# Fitting a helical minibinder to a bacterial recombinase

This site on a bacterial recombinase family protein posed a mixed chemical problem. A nonpolar surface rich in leucine and phenylalanine lay among polar loops and charged side chains, so a binder had to cover hydrocarbon while leaving the nearby polar groups with either water or a partner.

Target sequence: MLVGYARVSTSEQCLDMQKDALLKAGCEKVFTDIISGSKAEREGLGEAMQFIRQGDTLVVWKLDRLGRSLKHLIEIVTLLQKSNIELRSLQENIDTTSSSGKLAFHLFSALAEFERELIRERTK

Starting minibinder, 65 residues: SLEEELEIIEKVREKRRQALGELKEEIREAGGEEAEEEVEITDSILEVFDKKSDEEMEEIRKRMQ

Computed backbone of the complex, before any changes:
Amino acid sequence: MLVGYARVSTSEQCLDMQKDALLKAGCEKVFTDIISGSKAEREGLGEAMQFIRQGDTLVVWKLDRLGRSLKHLIEIVTLLQKSNIELRSLQENIDTTSSSGKLAFHLFSALAEFERELIRERTK
Amino acid sequence: SLEEELEIIEKVREKRRQALGELKEEIREAGGEEAEEEVEITDSILEVFDKKSDEEMEEIRKRMQ
């Protein structure tokens, strides 16, 4: 099953475009958030993660809309990989169901080391 | 200090860029059928990480004002 997620920090018009693209890509269900920089507006992502099952694919408009920060984005992608949930991004043209697209999961794993280094440097 | 945080973020970003640059070179040298696609994926992910770092640094700079 393809499950879509869309997040915007601006007008409803931009959200409709993202929803239409996700539906056109074959998403059967689309979860949404409209965020003005507040932490309170992530209910759509939480619902998506509760709904999605092993073997499903999470489809997003852009990867940078999936997480608020690098740490958050890495946490989400790591959870998807551990849960055997595939990831597809329309703007970055990434699809982890393909052999070349599997590289995305490996890159996130490797780049997580840089985030751990950042935390170490900040706590010295 | 906020200045030290900016320096650390920039340092980590540069290490990331160097590591992925080396990876792209390895992908091209291997010359596989998917090399061009793998380079594009690598560039796309690096751009996402760089954008998130830029956003974090921008927020820190606003706090310094």
């Amino acid at each position: 099953m393809l499950v879509g997620y869309a997040r915007v920090s601006t007008s409803e018009q931009c959200l409709d475009m993202q929803k239409d693209a996700l539906l056109k890509a074959g998403c059967e269900k689309v979860f949404t958030d409209i965020i003005s920089g507040s932490k309170a507006e992530r209910e759509g992502l939480g619902e998506a993660m509760q709904f999605i099952r092993q073997g499903d694919t999470l489809v997003v408009w852009k990867l940078d809309r999936l997480g608020r920060s690098l740490k958050h984005l890495i946490e989400i992608v790591t959870l998807l990989q551990k849960s055997n949930i595939e990831l597809r991004s329309l703007q970055e043209n990434i699809d982890t169901t393909s052999s070349s697209g599997k590289l995305a999961f490996h890159l996130f794993s490797a780049l997580a080391e840089f985030e751990r280094e950042l935390i170490r440097e900040r706590t010295k | 200090s906020l200045e030290e945080e900016l320096e650390i973020i920039e340092k980590v970003r540069e290490k990331r860029r160097q590591a992925l640059g080396e990876l792209k070179e390895e992908i091209r040298e291997a010359g596989g059928e998917e090399a061009e696609e793998e380079v594009e994926i690598t560039d796309s992910i690096l751009e996402v990480f760089d954008k998130k770092s830029d956003e974090e640094m921008e927020e820190i700079r606003k706090r310094m004002q």

All structures and outcomes here were predicted by computation, and none was checked by experiment.

Initially, the binder's first helix lay along the target from Leu111 to Arg122. Its second helix ran from target Ser100, across Leu107 and Phe108, to Asp64 and the Gly67 to Ser69 loop. Each design was built on and compared with the best one so far, called the parent sequence. Substitutions always refer to the binder.

## The second helix beside the target loop

In the variant with lysine 52 to proline and glutamate 56 to aspartate, the binder's predicted hold on the target was far weaker. Binder Lys52 had hydrogen bonded to the backbone of target Asp64 and Gly67, and binder Glu56 had formed a salt bridge with target Arg122. No reliable bound arrangement emerged. Proline cannot donate those hydrogen bonds and may have distorted the helix, while aspartate has less reach than glutamate.

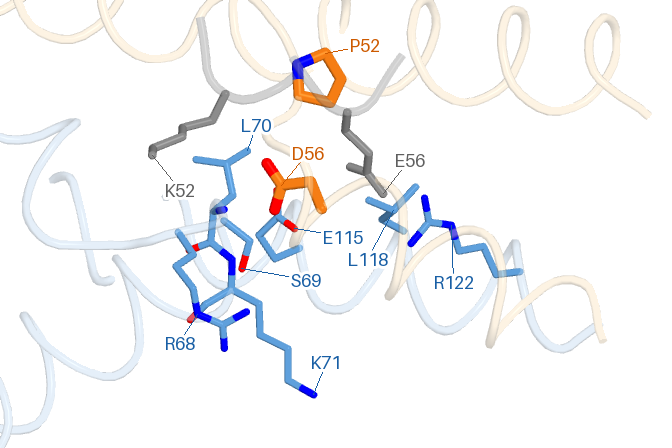
Lysine 52 to proline and glutamate 56 to aspartate, overlaid on the parent pose near target Leu70 and Arg122, with old side chains gray, new ones orange and target residues blue. Throughout, dashed lines are the polar contacts of just the one model drawn; the description keeps to bonds found in a majority of the models.

The short version for phenylalanine 49 to glutamine with lysine 52 to aspartate: likely much worse binding. Binder Phe49 had rested against target Leu70, Ile74, Phe108 and Leu111. The variant could not be placed with confidence, plausibly because it offered an amide to that oily patch and a negative charge to target Asp64.

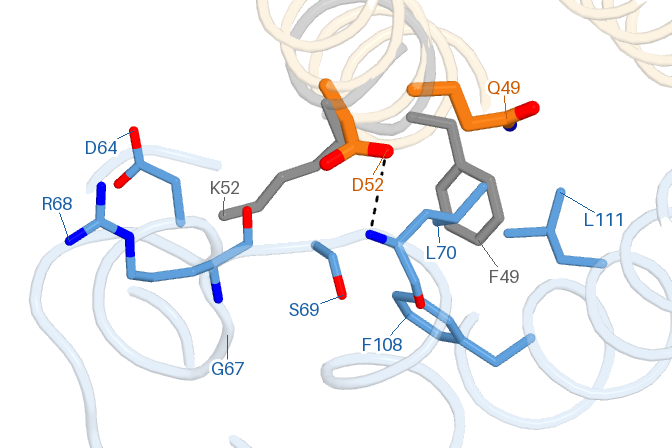
Phenylalanine 49 to glutamine and lysine 52 to aspartate, with target Asp64, Leu70 and Phe108.

With phenylalanine 49 to asparagine and lysine 52 to aspartate in place, predicted binding fell steeply. The shorter amide also gave no dependable complex. Since both designs carried binder Asp52, neither separated the cost of polarity at position 49 from that of the charge reversal.

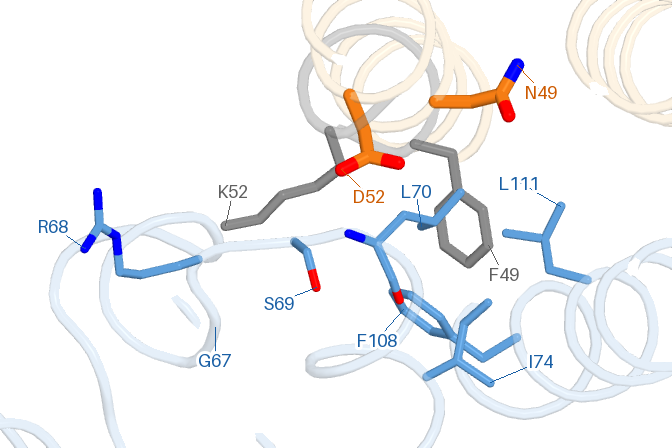
Phenylalanine 49 to asparagine and lysine 52 to aspartate, with target Gly67, Leu70 and Leu111.

## Both helices across the nonpolar face

If lysine 15 to serine, leucine 20 to phenylalanine, isoleucine 27 to leucine and phenylalanine 49 to leucine were made, binding would probably be severely compromised. Binder Phe20 added contact with target Leu107, but Ser15 lost the salt bridge to target Glu117, and Leu49 fell short of target Ile74 and Phe108. Position 27 hardly participated. Binder Ile8 and Arg16 also lost packing, suggesting a less well seated first helix.

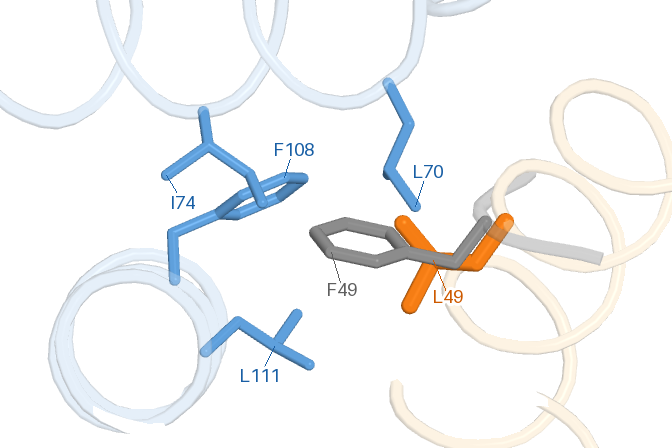
Phenylalanine 49 to leucine among target Leu70, Ile74, Phe108 and Leu111.

Were the binder to take on glutamate 5 to lysine and lysine 15 to asparagine, the expected result would be weaker binding. Binder Asn15 touched target Phe114 and Leu118 but gave up the ion pair with Glu117. Position 5, which had only grazed target Arg122, now had no consistent partner. Poorer charge matching may explain the decline.

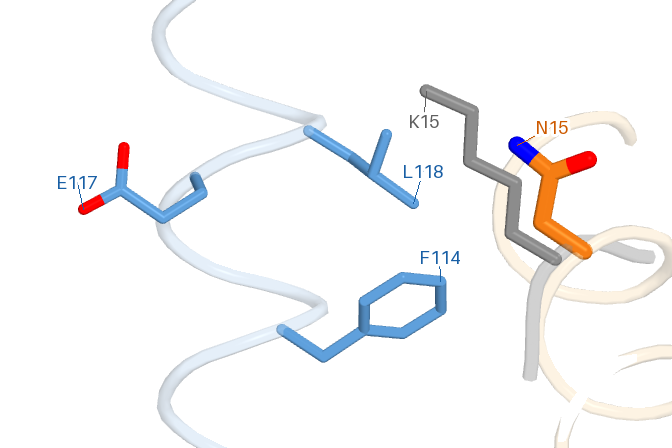
Lysine 15 to asparagine beside target Phe114, Glu117 and Leu118.

For leucine 23 to tryptophan, glutamate 34 to histidine, isoleucine 41 to threonine and phenylalanine 49 to valine, the computed verdict was little change. Binder Trp23 spread over target Leu103, His106 and Leu107, where leucine had made scant contact. That may have offset the hydrogen bonds lost at position 34 and the reduced packing of the smaller Thr41 and Val49.

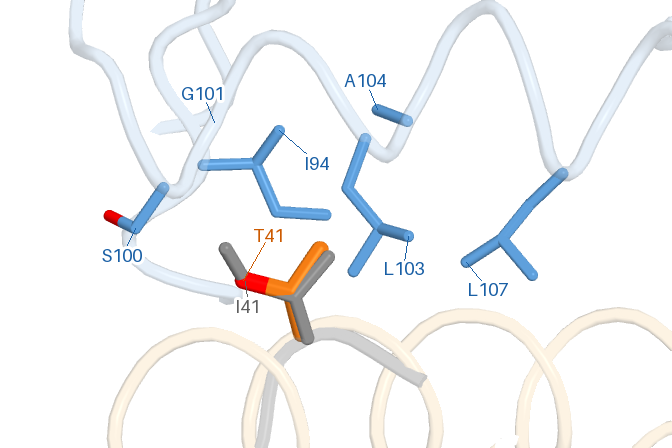
Isoleucine 41 to threonine near target Ile94, Ser100, Leu103 and Ala104.

In the design with lysine 11 to arginine, lysine 15 to alanine, threonine 42 to phenylalanine and valine 48 to histidine, the modelled grip was far weaker. Binder Thr42 had sat against target Leu107, and Val48 against target Leu63, Asp64 and Glu92. Rings may have crowded these positions, although there was no trustworthy complex to inspect.

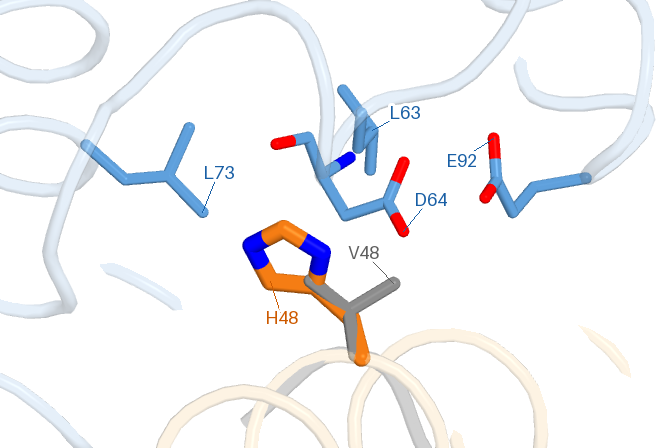
Valine 48 to histidine, overlaid on the parent pose near target Leu63, Asp64 and Glu92.

## The polar edge from target Glu92 to Ser100

In short, glutamate 34 to leucine with glutamate 38 to lysine likely made no difference. Binder Leu34 gave up the hydrogen bonds to target Ser99 and Ser100, while Lys38 lay against target Ser100 and Leu103 as glutamate had. Hydrogen bonds at an interface edge often add little, because water can replace them.

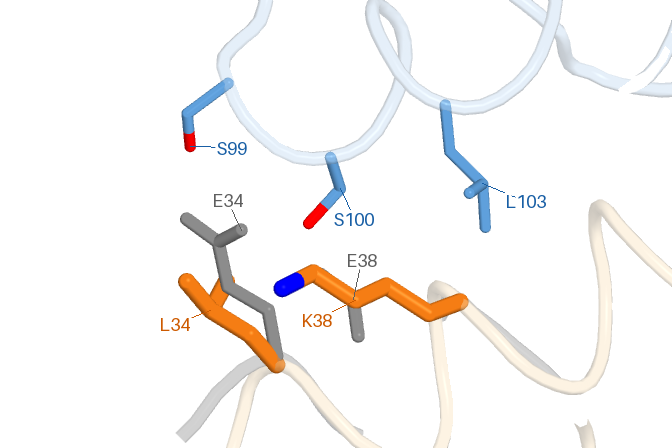
Glutamate 34 to leucine and glutamate 38 to lysine, with target Ser99, Ser100 and Leu103.

With glutamate 40 to arginine and serine 44 to glutamate in place, predicted binding rose. Binder Glu40 had lacked a regular partner, whereas Arg40 hydrogen bonded to the backbone of target Glu92 and Asn93. Position 44 kept its contact with target Glu92. Arginine is a long donor suited to backbone carbonyls, which could explain the gain despite some contacts lost elsewhere, but neither substitution was tried alone. This design became the parent sequence.

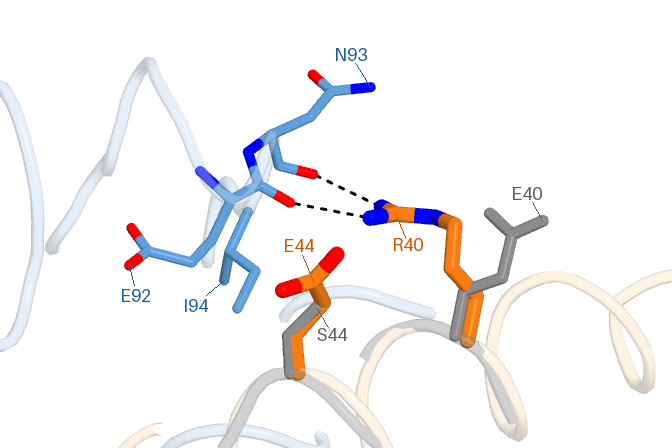
Glutamate 40 to arginine and serine 44 to glutamate, with target Glu92, Asn93 and Ile94.

## The patch around target Leu70 and the flanking contacts

Making lysine 15 to glutamine, glutamate 37 to alanine, lysine 51 to arginine and lysine 52 to glutamate would probably compromise binding. Binder Arg51 paired with target Glu92 as well as Asp64, but Glu52 lost the backbone hydrogen bonds and touched only target Leu70. Binder Gln15 lost the bridge to target Glu117, and Ala37 scarcely reached target Ser100. The added ion pair apparently could not cover these losses.

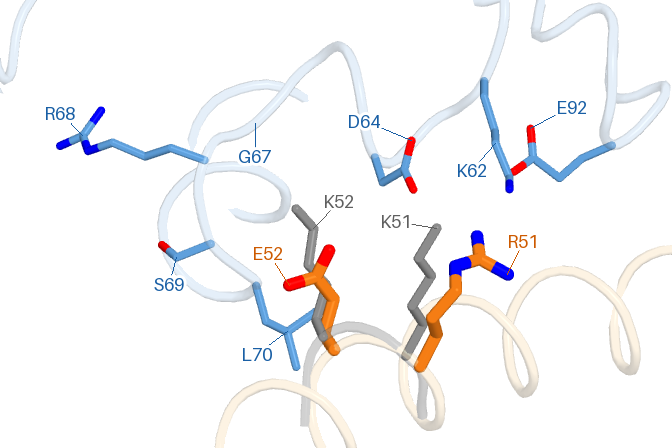
Lysine 51 to arginine and lysine 52 to glutamate, with target Asp64, Leu70 and Glu92.

Were the binder given valine 12 to aspartate, glutamate 44 to aspartate, phenylalanine 49 to isoleucine and lysine 52 to phenylalanine, no real change in binding would be expected. Binder Phe52 traded hydrogen bonds for packing across target Asp64, Gly67 through Leu70, and Leu73. Binder Asp12 paired with target Arg122 but approached the like-charged Glu115, and Asp44 stayed on target Glu92. Binder Ile49 covered less than phenylalanine had, so gains and losses seemed to cancel.

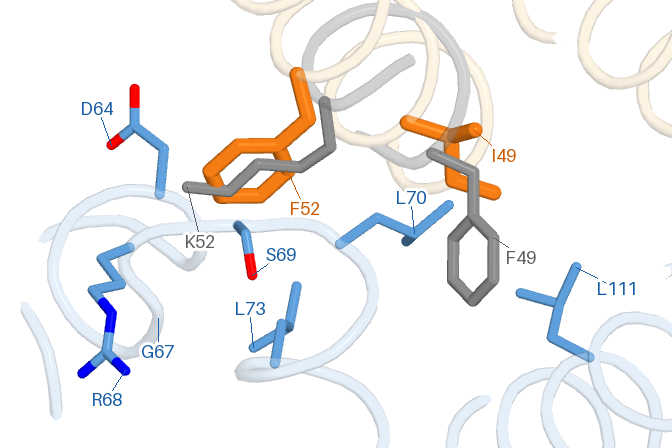
Phenylalanine 49 to isoleucine and lysine 52 to phenylalanine, with target Gly67, Leu70, Leu73 and Leu111.

The computed verdict on isoleucine 8 to lysine, glutamate 38 to lysine, arginine 40 to leucine and isoleucine 41 to valine was detrimental. Binder Leu40 could not hydrogen bond to the target backbone, Lys8 lost target Leu118, and Val41 exchanged target Ile94 and Ser100 for Ala104. Binder Lys38 kept its contacts and had been tolerated earlier, so the cause probably lay among the other three.

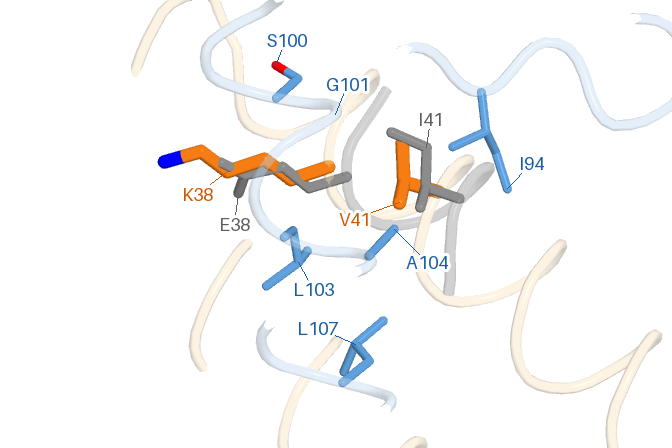
Isoleucine 41 to valine and glutamate 38 to lysine, with target Ile94, Ser100 and Ala104.

In the variant with leucine 20 to phenylalanine, leucine 23 to isoleucine, phenylalanine 49 to isoleucine and lysine 52 to phenylalanine, the predicted hold was about the same. Binder Phe20 and Ile23 both met target Leu107, and Phe52 again lay along the target loop. That packing may have merely balanced the loss of lysine's hydrogen bonds and of contact with target Ile74 and Phe108.

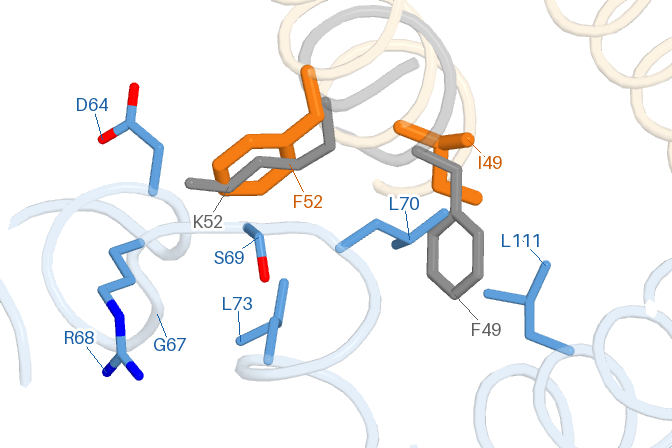
Phenylalanine 49 to isoleucine and lysine 52 to phenylalanine, with target Asp64, Arg68, Ser69 and Leu70.

The upshot of valine 12 to leucine, glutamate 34 to lysine, phenylalanine 49 to methionine and glutamate 56 to threonine: likely far worse binding. Threonine could not keep the salt bridge that binder Glu56 made with target Arg122 in the starting design. With no credible bound structure, however, the contacts did not identify a cause.

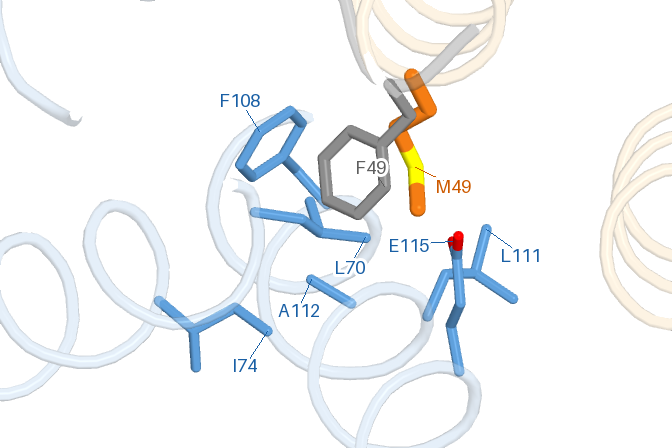
Phenylalanine 49 to methionine near target Leu70, Ile74, Phe108 and Leu111.

With arginine 16 to serine, leucine 23 to methionine, glutamate 34 to glutamine and lysine 51 to methionine in place, modelled binding dropped sharply. Binder Ser16 hardly reached target Leu111 and Phe114, and Met51 lost the salt bridge to target Asp64. Binder Met23 gained packing against target Leu107. Position 34 had shed its hydrogen bonds before without apparent harm, making positions 16 and 51 the likelier sources of trouble.

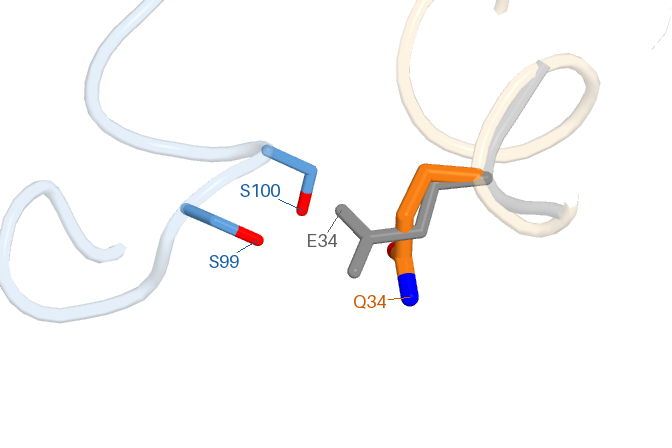
Glutamate 34 to glutamine beside target Ser99 and Ser100.

If glutamate 5 to tryptophan, leucine 23 to tyrosine, glutamate 37 to serine and lysine 52 to asparagine were introduced, binding would probably suffer greatly. No convincing complex was found. Positions 5 and 23 had been peripheral, and binder Glu37 had touched only target Ser100. Binder Lys52 had the most to lose, and asparagine may have been too short to replace it at the loop.

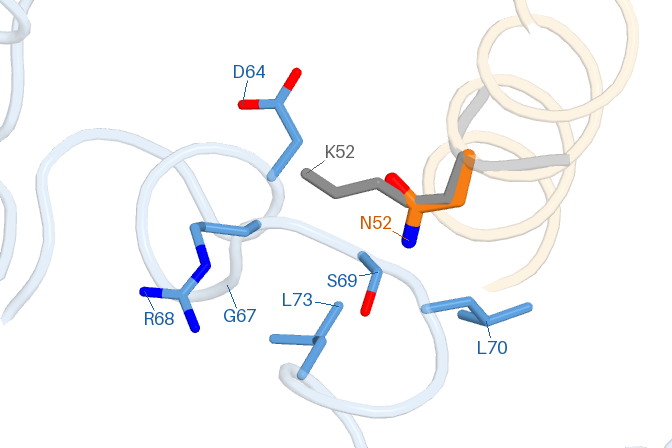
Lysine 52 to asparagine, overlaid on the parent pose near target Asp64, Gly67 and Leu70.

Were the binder to take on valine 12 to aspartate, alanine 19 to phenylalanine, phenylalanine 49 to alanine and lysine 52 to phenylalanine, the predicted result would be improved binding. Binder Phe19 reached target Ala110 as well as Phe114, Phe52 covered the target loop and Leu73, and Asp12 paired with target Arg122. Binder Ala49 retained only target Leu70, which binder Arg16 now also touched.

Binder Asp12 and Phe52 had already appeared together without a net gain. The difference may have come from the new ring at 19, the room left at 49, or Asp12 now avoiding target Glu115; the earlier design also differed at 44. All four substitutions were carried into the new parent sequence.

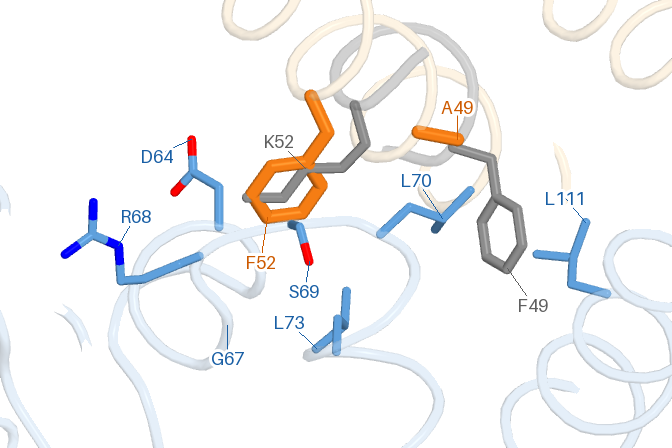
Phenylalanine 49 to alanine and lysine 52 to phenylalanine, with target Gly67, Leu70, Leu73 and Leu111.

## Side chains along the two binder helices

For isoleucine 8 to threonine with glutamate 38 to glutamine, the modelled effect was inconsequential. Binder Thr8 still touched target Arg122, and Gln38 still lay against target Ser100 and Leu103. Acidic, basic and neutral residues had now made the same contacts at position 38, suggesting that its charge mattered little.

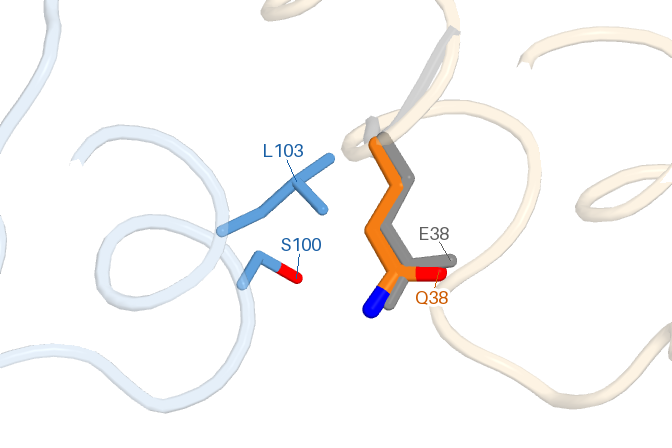
Glutamate 38 to glutamine beside target Ser100 and Leu103.

In the variant with phenylalanine 19 to serine, arginine 40 to tyrosine, valine 48 to tyrosine and phenylalanine 52 to asparagine, the computed hold was far weaker. It removed the rings covering target Phe114 and the loop, along with the arginine bonded to target Glu92 and Asn93, and added bulk near target Leu63. The binder's placement became too uncertain to apportion the loss.

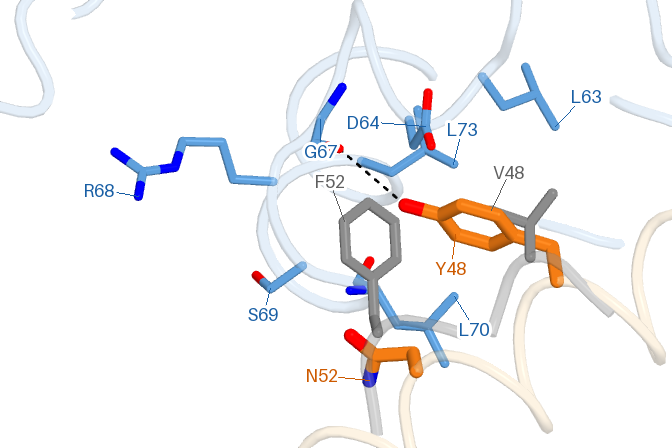
Valine 48 to tyrosine and phenylalanine 52 to asparagine, with target Leu63, Asp64 and Leu70.

## The whole interface

The best design combined valine 12 to aspartate, alanine 19 to phenylalanine, glutamate 40 to arginine, serine 44 to glutamate, phenylalanine 49 to alanine and lysine 52 to phenylalanine. It was predicted to bind far better than the start, with a confidently modelled interface.

Final sequence: SLEEELEIIEKDREKRRQFLGELKEEIREAGGEEAEEEVRITDEILEVADKFSDEEMEEIRKRMQ

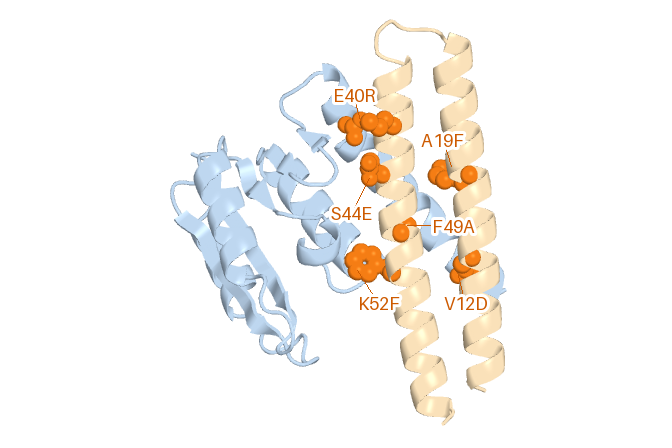
The final complex, with the target pale blue, the binder pale orange and side chains that differ from the start as orange spheres.

Because substitutions always came in groups, the preferences at single positions remained inferences. The predictions favored broad nonpolar coverage: binder Phe19 on target Ala110 and Phe114, binder Phe52 along the Gly67 to Ser69 loop, and the binder's aliphatic Leu20, Ile41, Ile45 and Val48 in between. In that setting, alanine sufficed at position 49.

Around this core, they favored charged side chains with specific partners: binder Arg40 for the backbone of target Glu92 and Asn93, Asp12 for target Arg122, Arg16 for target Glu115, and Lys51 for target Asp64. Binder position 38 accepted either charge, and the hydrogen bonds at 34 appeared dispensable.

The predictions argued against proline, acidic residues or asparagine at binder position 52, amides at 49, rings at 48, and removing Arg16 and Lys51 together. Every design that replaced binder Lys15 or Glu56 also fared worse, so keeping both was the safer choice, even though neither retained its original salt bridge in the final model.